Researcher: The target is a HigA2-like helix-turn-helix domain-containing protein from Cyanophyceae, and the binder is a nanobody.

Target sequence: MTFEESSGNVFTDLGLSNADELFRRGKIGLQVLRILKQRNLKQHEISELLDIRQQALSHLMKEEFQRFSEGKLLIFLKRLNTEIT

Starting nanobody: EVQLVESGGGVVQPGGSLRLSCAASGFTISDYAMYWYRQAAGIERELIATISRRGDTVYVDSVKGRFTISRDNSENTMYLQMNSLRAEDTGLYYCARDKGDASPDYYWGQGTLVTVSS

Folding the sequences together gives this model.
């Protein structure tokens, strides 16, 4: 098993066919979680804010970003960024 | 069964406009987030616009200010109004719907071709 530090995208290094898309989802998902942790919201408040059921939210909070489409993650990010204090 | 049918593609001059339609059947369009993707020859399909169940819209920077996603719930149809078209907008345009809240997969339409050339 050989591994080169060439791209910074570990999925490309493993030969995954959709590596760039998976990398984008990871980046978006981490940003979503960063904002959520700053907000200190309860689970049901997050579920309502993101418009998803709590089972789906559980996957997001566990960093299982591969369970979500890129489009869905972008909607989450939009919802968090458009909330007004 | 879920079906998505795109239409409205064609050949247009740079600076021109087109309106794409995505007619949905087998589900109520307002119950799901929906998306427009495009694919130019030789590159991966890229997300360009989203509309949430609540009507929130998100655009990628390359189309922001030029494209508008909308829907008509009485016609169960989503639209993409494309203005100020450029050569780089040439490609196959797909509409898509999530398969669920926590699913990475989409239902896809067959695509409609947009060619921007002088």
């Amino acid at each position: 098993m050989t591994f080169e530090e060439s791209s910074g995208n570990v999925f490309t290094d493993l030969g995954l066919s959709n590596a760039d898309e998976l990398f984008r989802r990871g980046k978006i998902g981490l940003q979503v979680l960063r904002i959520l942790k700053q907000r200190n919201l309860k689970q049901h408040e997050i579920s309502e804010l993101l418009d998803i059921r709590q089972q789906a939210l559980s996957h997001l909070m566990k960093e299982e970003f591969q369970r979500f489409s890129e489009g869905k993650l972008l909607i989450f990010l939009k919802r968090l960024n458009t909330e007004i204090t | 069964e879920v079906q998505l049918v795109e239409s409205g593609g064609g050949v247009v001059q740079p600076g021109g406009s087109l309106r794409l339609s995505c007619a949905a059947s087998g589900f109520t369009i307002s119950d799901y987030a929906m998306y427009w993707y495009r694919q130019a020859a030789g590159i991966e399909r890229e997300l360009i616009a989203t509309i949430s169940r609540r009507g929130d819209t998100v655009y990628v920077d390359s189309v922001k200010g030029r494209f508008t996603i909308s829907r008509d719930n009485s016609e169960n149809t989503m639209y993409l109004q494309m203005n100020s078209l450029r050569a780089e907008d040439t490609g196959l345009y797909y509409c898509a719907r999530d398969k669920g809240d926590a699913s990475p997969d989409y239902y896809w339409g067959q695509g409609t071709l947009v060619t921007v050339s002088s």

Where is the site?

Modeller: It is mostly helical, centred on target residues 48 to 59 and 66 to 79. All structures and changes in binding here are computed, not measured. Numbering runs sequentially along each chain, without an antibody scheme. Each step is compared with the working design, the best so far.

Researcher: The first edit is R to K at position 54, in CDR2. The arginine forms a salt bridge with target D51, hydrogen-bonds to the E48 backbone and lies against the like-charged R79.

Modeller: Predicted binding is about the same, so arginine stays. Lysine still touches target D51 and remains near R79, but loses the salt bridge and hydrogen bond, suggesting that those bonds add little net benefit.

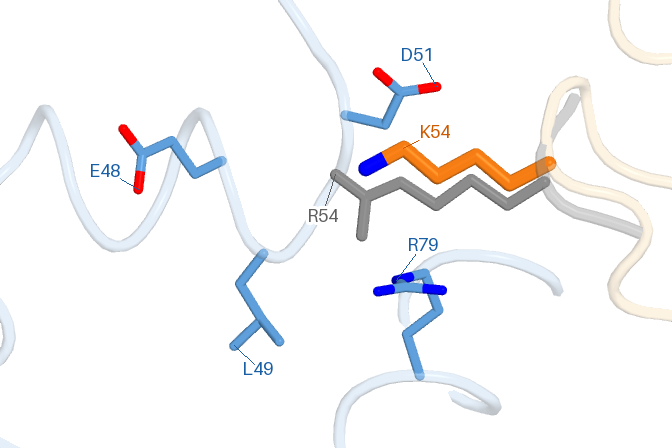
R to K at position 54, with the old side chain gray, the new one orange, and target E48, D51 and R79 blue. Each close-up shows one of several predicted models, with close polar atoms joined by dashes; the description keeps to bonds found in a majority of the models.

Researcher: What about Y to D at position 106, in CDR3? The tyrosine rests on target S69 and hydrogen-bonds to it and to the G71 backbone.

Modeller: The edit is predicted to be tolerated, without gain, and is not kept. Aspartate only grazes target S69, while contacts elsewhere rearrange. The tyrosine's hydrogen bonds seem dispensable.

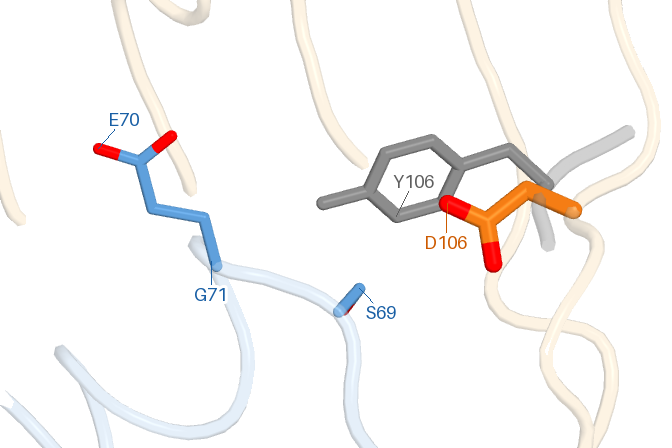
Y to D at position 106, beside target S69, E70 and G71.

Researcher: And D to E at position 101, in CDR3? The aspartate touches target I52 and holds target R53 through a salt bridge and a hydrogen bond to its backbone.

Modeller: Predicted binding is stronger, and E101 enters the working design. Glutamate keeps those interactions and also lies against target R53 and A56. Its extra methylene may let the same charge fit more snugly.

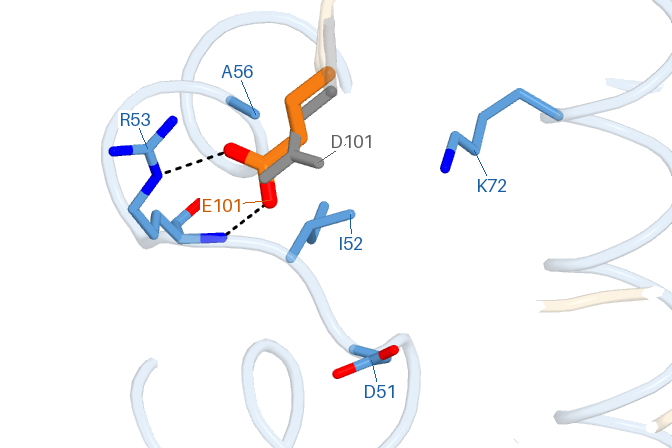
D to E at position 101, with target I52, R53 and A56.

Researcher: Next is A to F at position 33, in CDR1. The alanine hardly reaches target K72 and I75.

Modeller: Predicted affinity increases, and F33 is carried forward. The ring settles against both residues, probably filling space beside the isoleucine and the lysine's hydrocarbon stem. Several polar contacts change elsewhere too, so packing may not be the whole explanation.

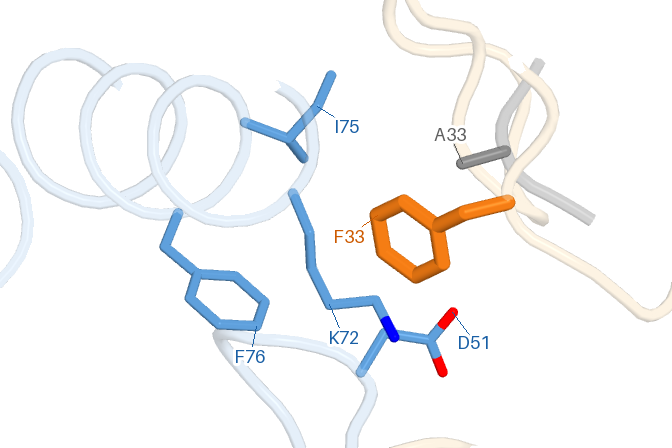
A to F at position 33, with target K72, I75 and F76.

Researcher: What does S to K at position 52 do? This CDR2 serine sits against target I75.

Modeller: It is predicted to weaken binding, so serine stays. Lysine touches target D51 but approaches the positive R79, and the pose shifts, with binder F33 losing target I75. Bulk and charge repulsion could both contribute.

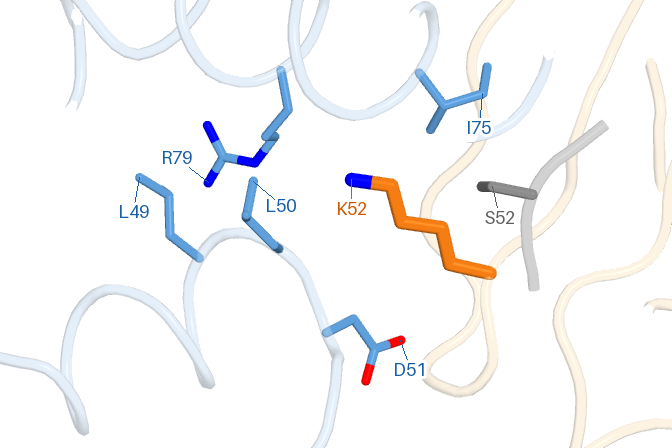
S to K at position 52, near target D51, I75 and R79.

Researcher: Back at position 106, the edit is Y to F. In the working design, the tyrosine now hydrogen-bonds to target R25 and touches S69.

Modeller: The calculation favors it, and F106 is kept. The ring stays on target S69 without the hydrogen bond, and binder P104 regains contact with target R67. Perhaps the hydroxyl does not repay the cost of shedding water, though the contacts don't settle that.

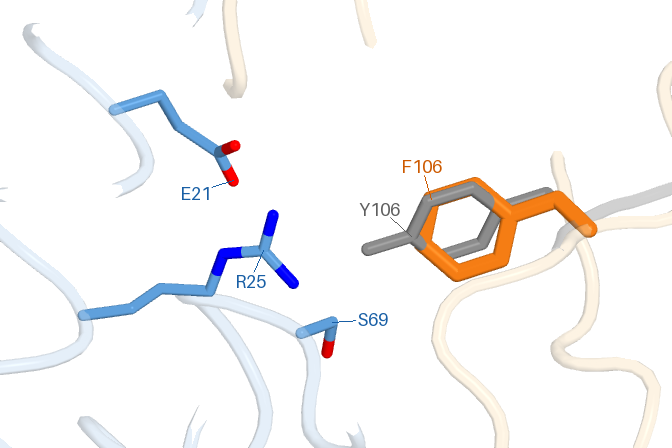
Y to F at position 106, with target E21, R25 and S69.

Researcher: How about P to L at position 104, the CDR3 proline that touches target R67?

Modeller: Predicted affinity decreases, and proline remains. Leucine reaches target R25, Q66, R67, F68 and S69, so the contacts don't explain the loss. Proline restricts the backbone and may hold the loop in a useful shape.

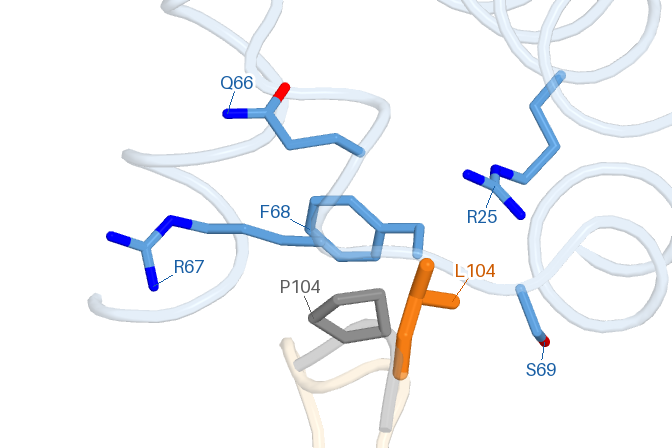
P to L at position 104, with target R25 and Q66 to S69.

Researcher: The next step is F to S at position 33, where the ring lies against target K72 and I75.

Modeller: Predicted binding is weaker, so F33 stays. Serine merely brushes target K72, and binder R54, E101 and A102 also lose contacts. As with alanine, a small side chain probably leaves this space underfilled.

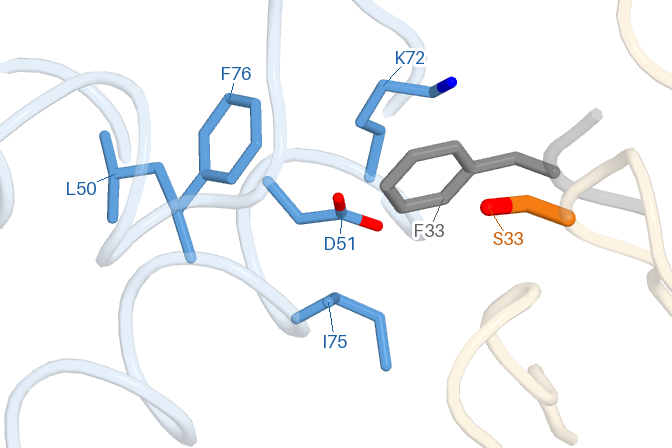
F to S at position 33, near target K72, I75 and F76.

Researcher: And R to Y at position 53 of the binder? This CDR2 arginine makes a salt bridge with target D51.

Modeller: The edit is disfavored by the calculation and dropped. Tyrosine touches target D51 but cannot complement its negative charge, which is the likely cost.

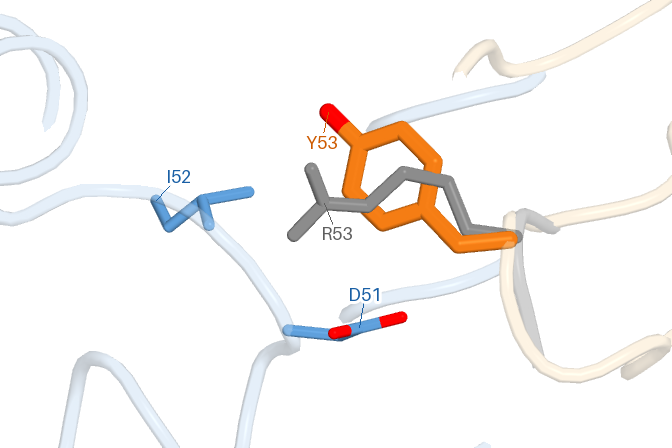
R to Y at position 53, beside target D51 and I52.

Researcher: What about S to A at position 52, again replacing the serine against target I75?

Modeller: Predicted affinity is essentially unchanged, and serine is retained. Alanine keeps the contact with target I75, although binder T50 loses its own. Taken with the lysine result, this suggests that small size matters more than the hydroxyl.

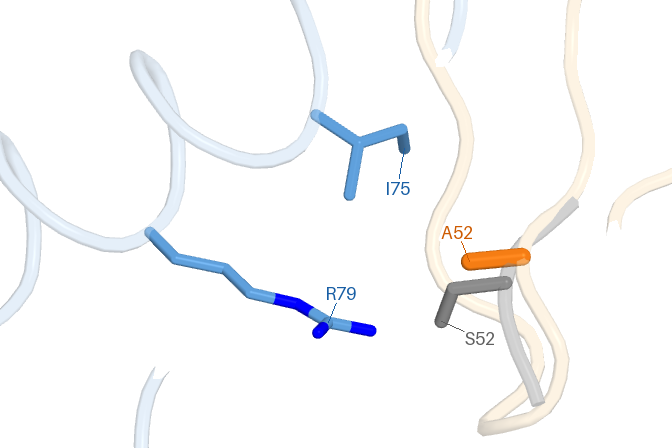
S to A at position 52, with target I75 and R79.

Researcher: Then comes R to Y at position 54, whose arginine bonds to target D51 and the E48 backbone, close to R79.

Modeller: That is predicted to be damaging, so arginine stays. Tyrosine lies against target D51 and R79 with neither bond. Lysine also loses those bonds yet is tolerated, so positive charge or flexibility near target D51 may be what counts.

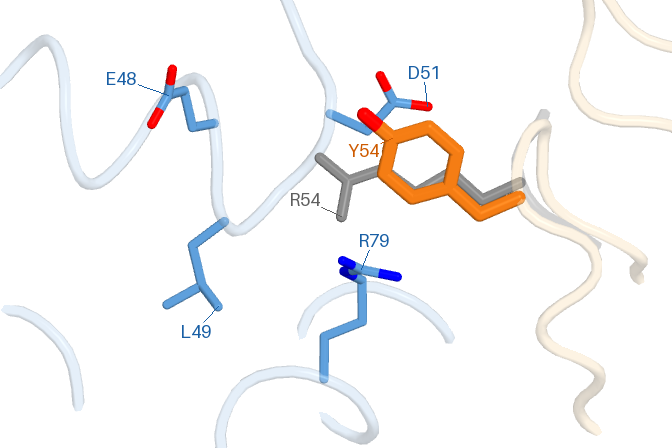
R to Y at position 54, with target E48, D51 and R79.

Researcher: What happens with S to W at position 103, in CDR3? The serine's backbone hydrogen-bonds to the backbone of target R67.

Modeller: Predicted binding hardly moves, and the edit is not adopted. Tryptophan makes the same bond, presumably because a main-chain contact asks little of the side chain.

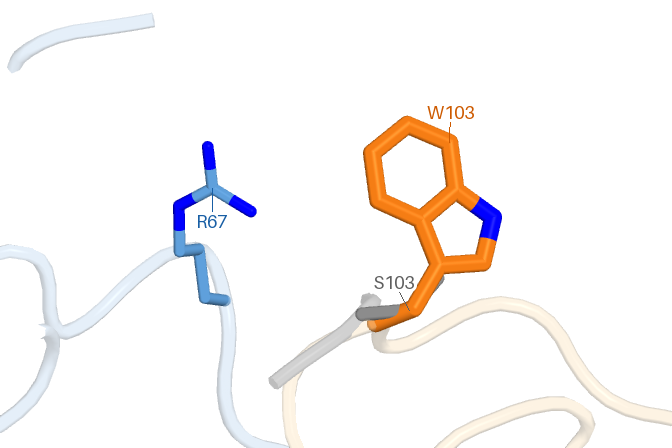
S to W at position 103, beside target R67.

Researcher: Next door is A to L at position 102. The alanine touches target A56, H59, R67 and F68.

Modeller: The calculation has no clear preference, so alanine remains. Leucine meets the same residues. There appears to be room for it, but no reward for the added bulk.

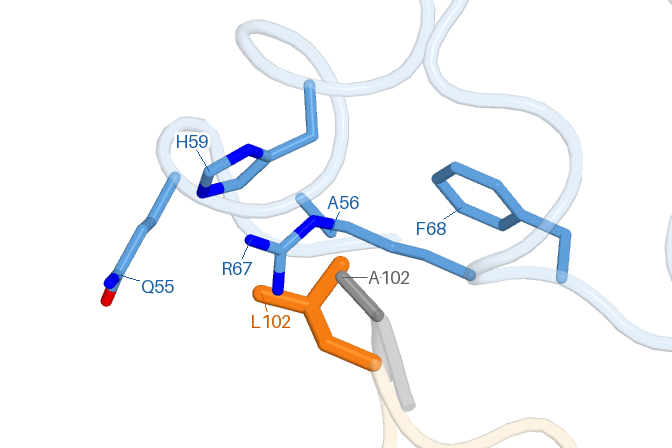
A to L at position 102, with target A56, H59, R67 and F68.

Researcher: And S to Y at position 103, with its main-chain bond to target R67?

Modeller: It is predicted to be tolerated, but no better, and serine stays. The bond persists, as with tryptophan, supporting the idea that this position works through its backbone.

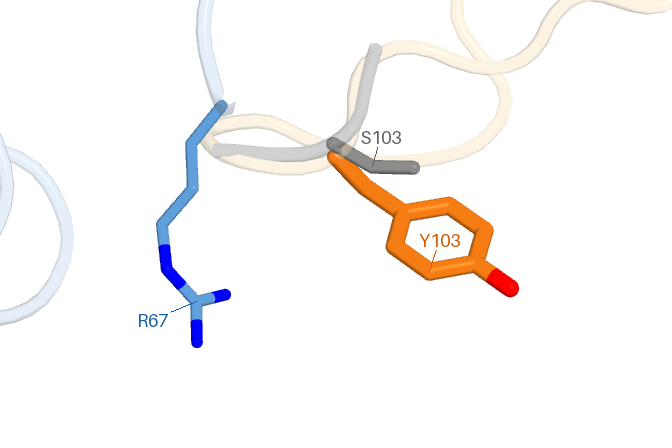
S to Y at position 103, beside target R67.

Researcher: How does D to Y at position 98 fare? This CDR3 aspartate forms a salt bridge with target K72.

Modeller: Predicted binding is far weaker, and D98 stays. The variant cannot be placed reliably on the target, so its contacts are unknown. Losing the charge pair while forcing in a large ring is a plausible cause.

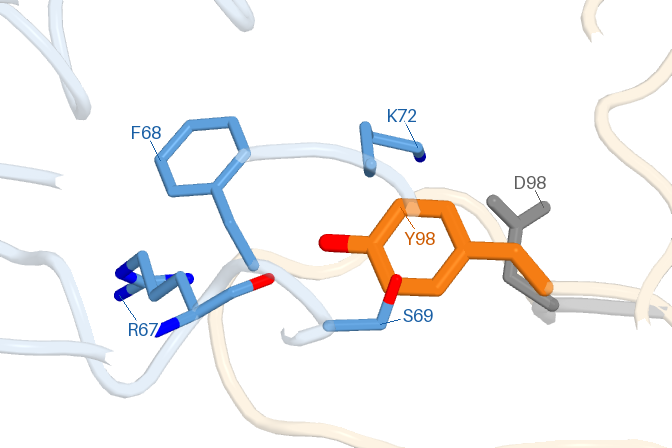
D to Y at position 98, laid onto the working design's pose, with target R67, F68, S69 and K72.

Researcher: What about E to D at position 101? The glutamate touches target I52, R53 and A56, pairs with that arginine's charge and bonds to its backbone, while its own backbone bonds to target K72.

Modeller: Predicted affinity is about level, and E101 is retained. Aspartate keeps target I52 and both hydrogen bonds but loses the salt bridge and the other packing. The contacts don't explain why reversing an earlier gain costs so little; glutamate's advantage may depend on the surrounding sequence, which has since changed.

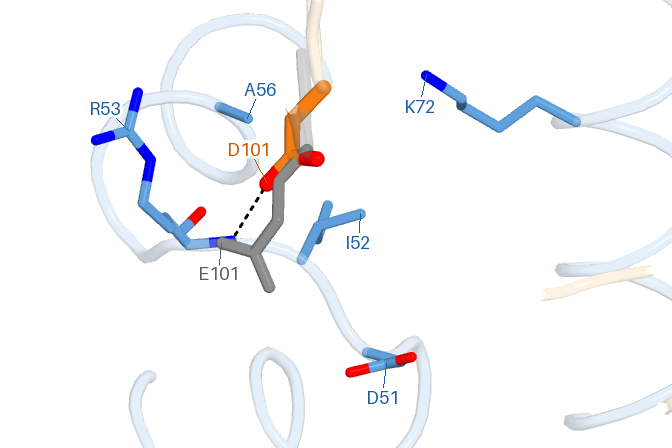
E to D at position 101, with target I52, R53, A56 and K72.

Researcher: And F to Y at position 33, the ring against target K72 and I75?

Modeller: Predicted binding is similar, so phenylalanine stays. Tyrosine covers the same residues, suggesting that the ring supplies the benefit and the hydroxyl is simply accommodated.

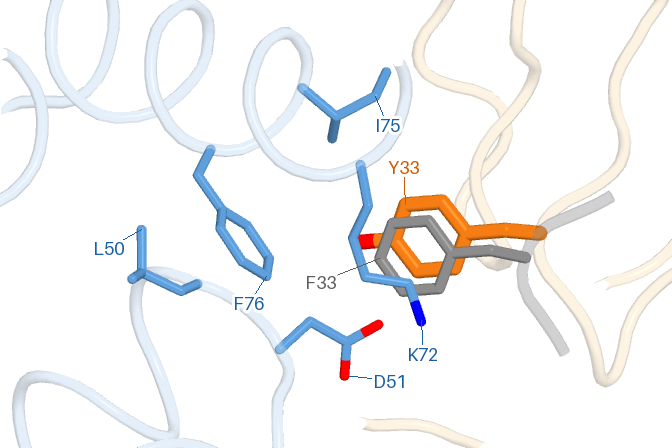
F to Y at position 33, with target K72, I75 and F76.

Researcher: What of T to N at position 57, in CDR2? The threonine's backbone hydrogen-bonds to target K78.

Modeller: The edit is predicted to be neutral and is not kept. Asparagine preserves the bond, probably because it too comes from the main chain.

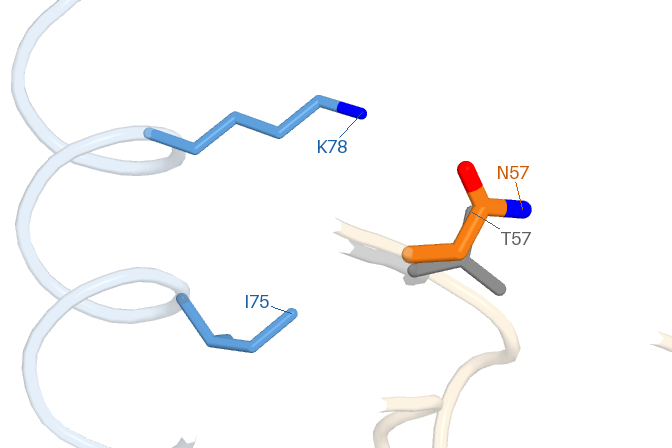
T to N at position 57, near target I75 and K78.

Researcher: Which design is best overall?

Modeller: The one combining D to E at position 101, A to F at position 33 and Y to F at position 106. Its predicted binding is far stronger than the starting nanobody's, and its interface is modelled with confidence.

Its sequence is: EVQLVESGGGVVQPGGSLRLSCAASGFTISDYFMYWYRQAAGIERELIATISRRGDTVYVDSVKGRFTISRDNSENTMYLQMNSLRAEDTGLYYCARDKGEASPDFYWGQGTLVTVSS

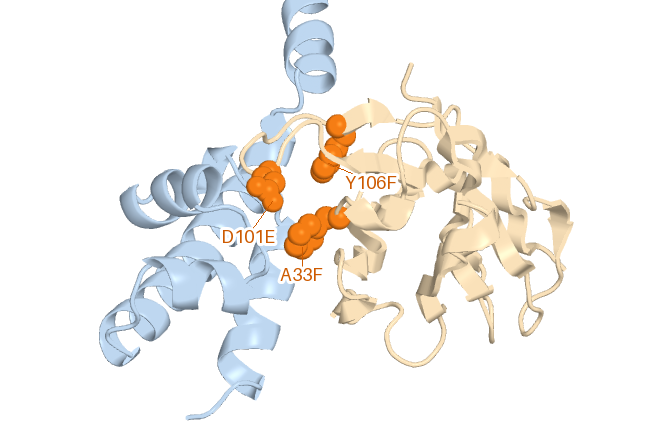
The final complex, with the target pale blue, the binder pale orange and the side chains that differ from the start as orange spheres.

Researcher: So what does this target want from a binder?

Modeller: The predictions favor aromatic packing framed by matched charges. On the binder, that means phenylalanine or tyrosine at 33 against target K72 and I75, and phenylalanine over tyrosine at 106 against target S69. They favor aspartate at 98 facing target K72, and positive side chains at binder 53 and 54 near target D51. An acidic residue at 101 suits target R53, with glutamate's edge depending on context.

Binder position 52 is best kept small, and 104 as proline. Positions 57 and 103 bond through their backbones and, like 102, accept the replacements tried without predicted gain. The calculations argue against a small residue at 33, lysine at 52, leucine at 104, and tyrosine in place of the charges at 53, 54 and, above all, 98.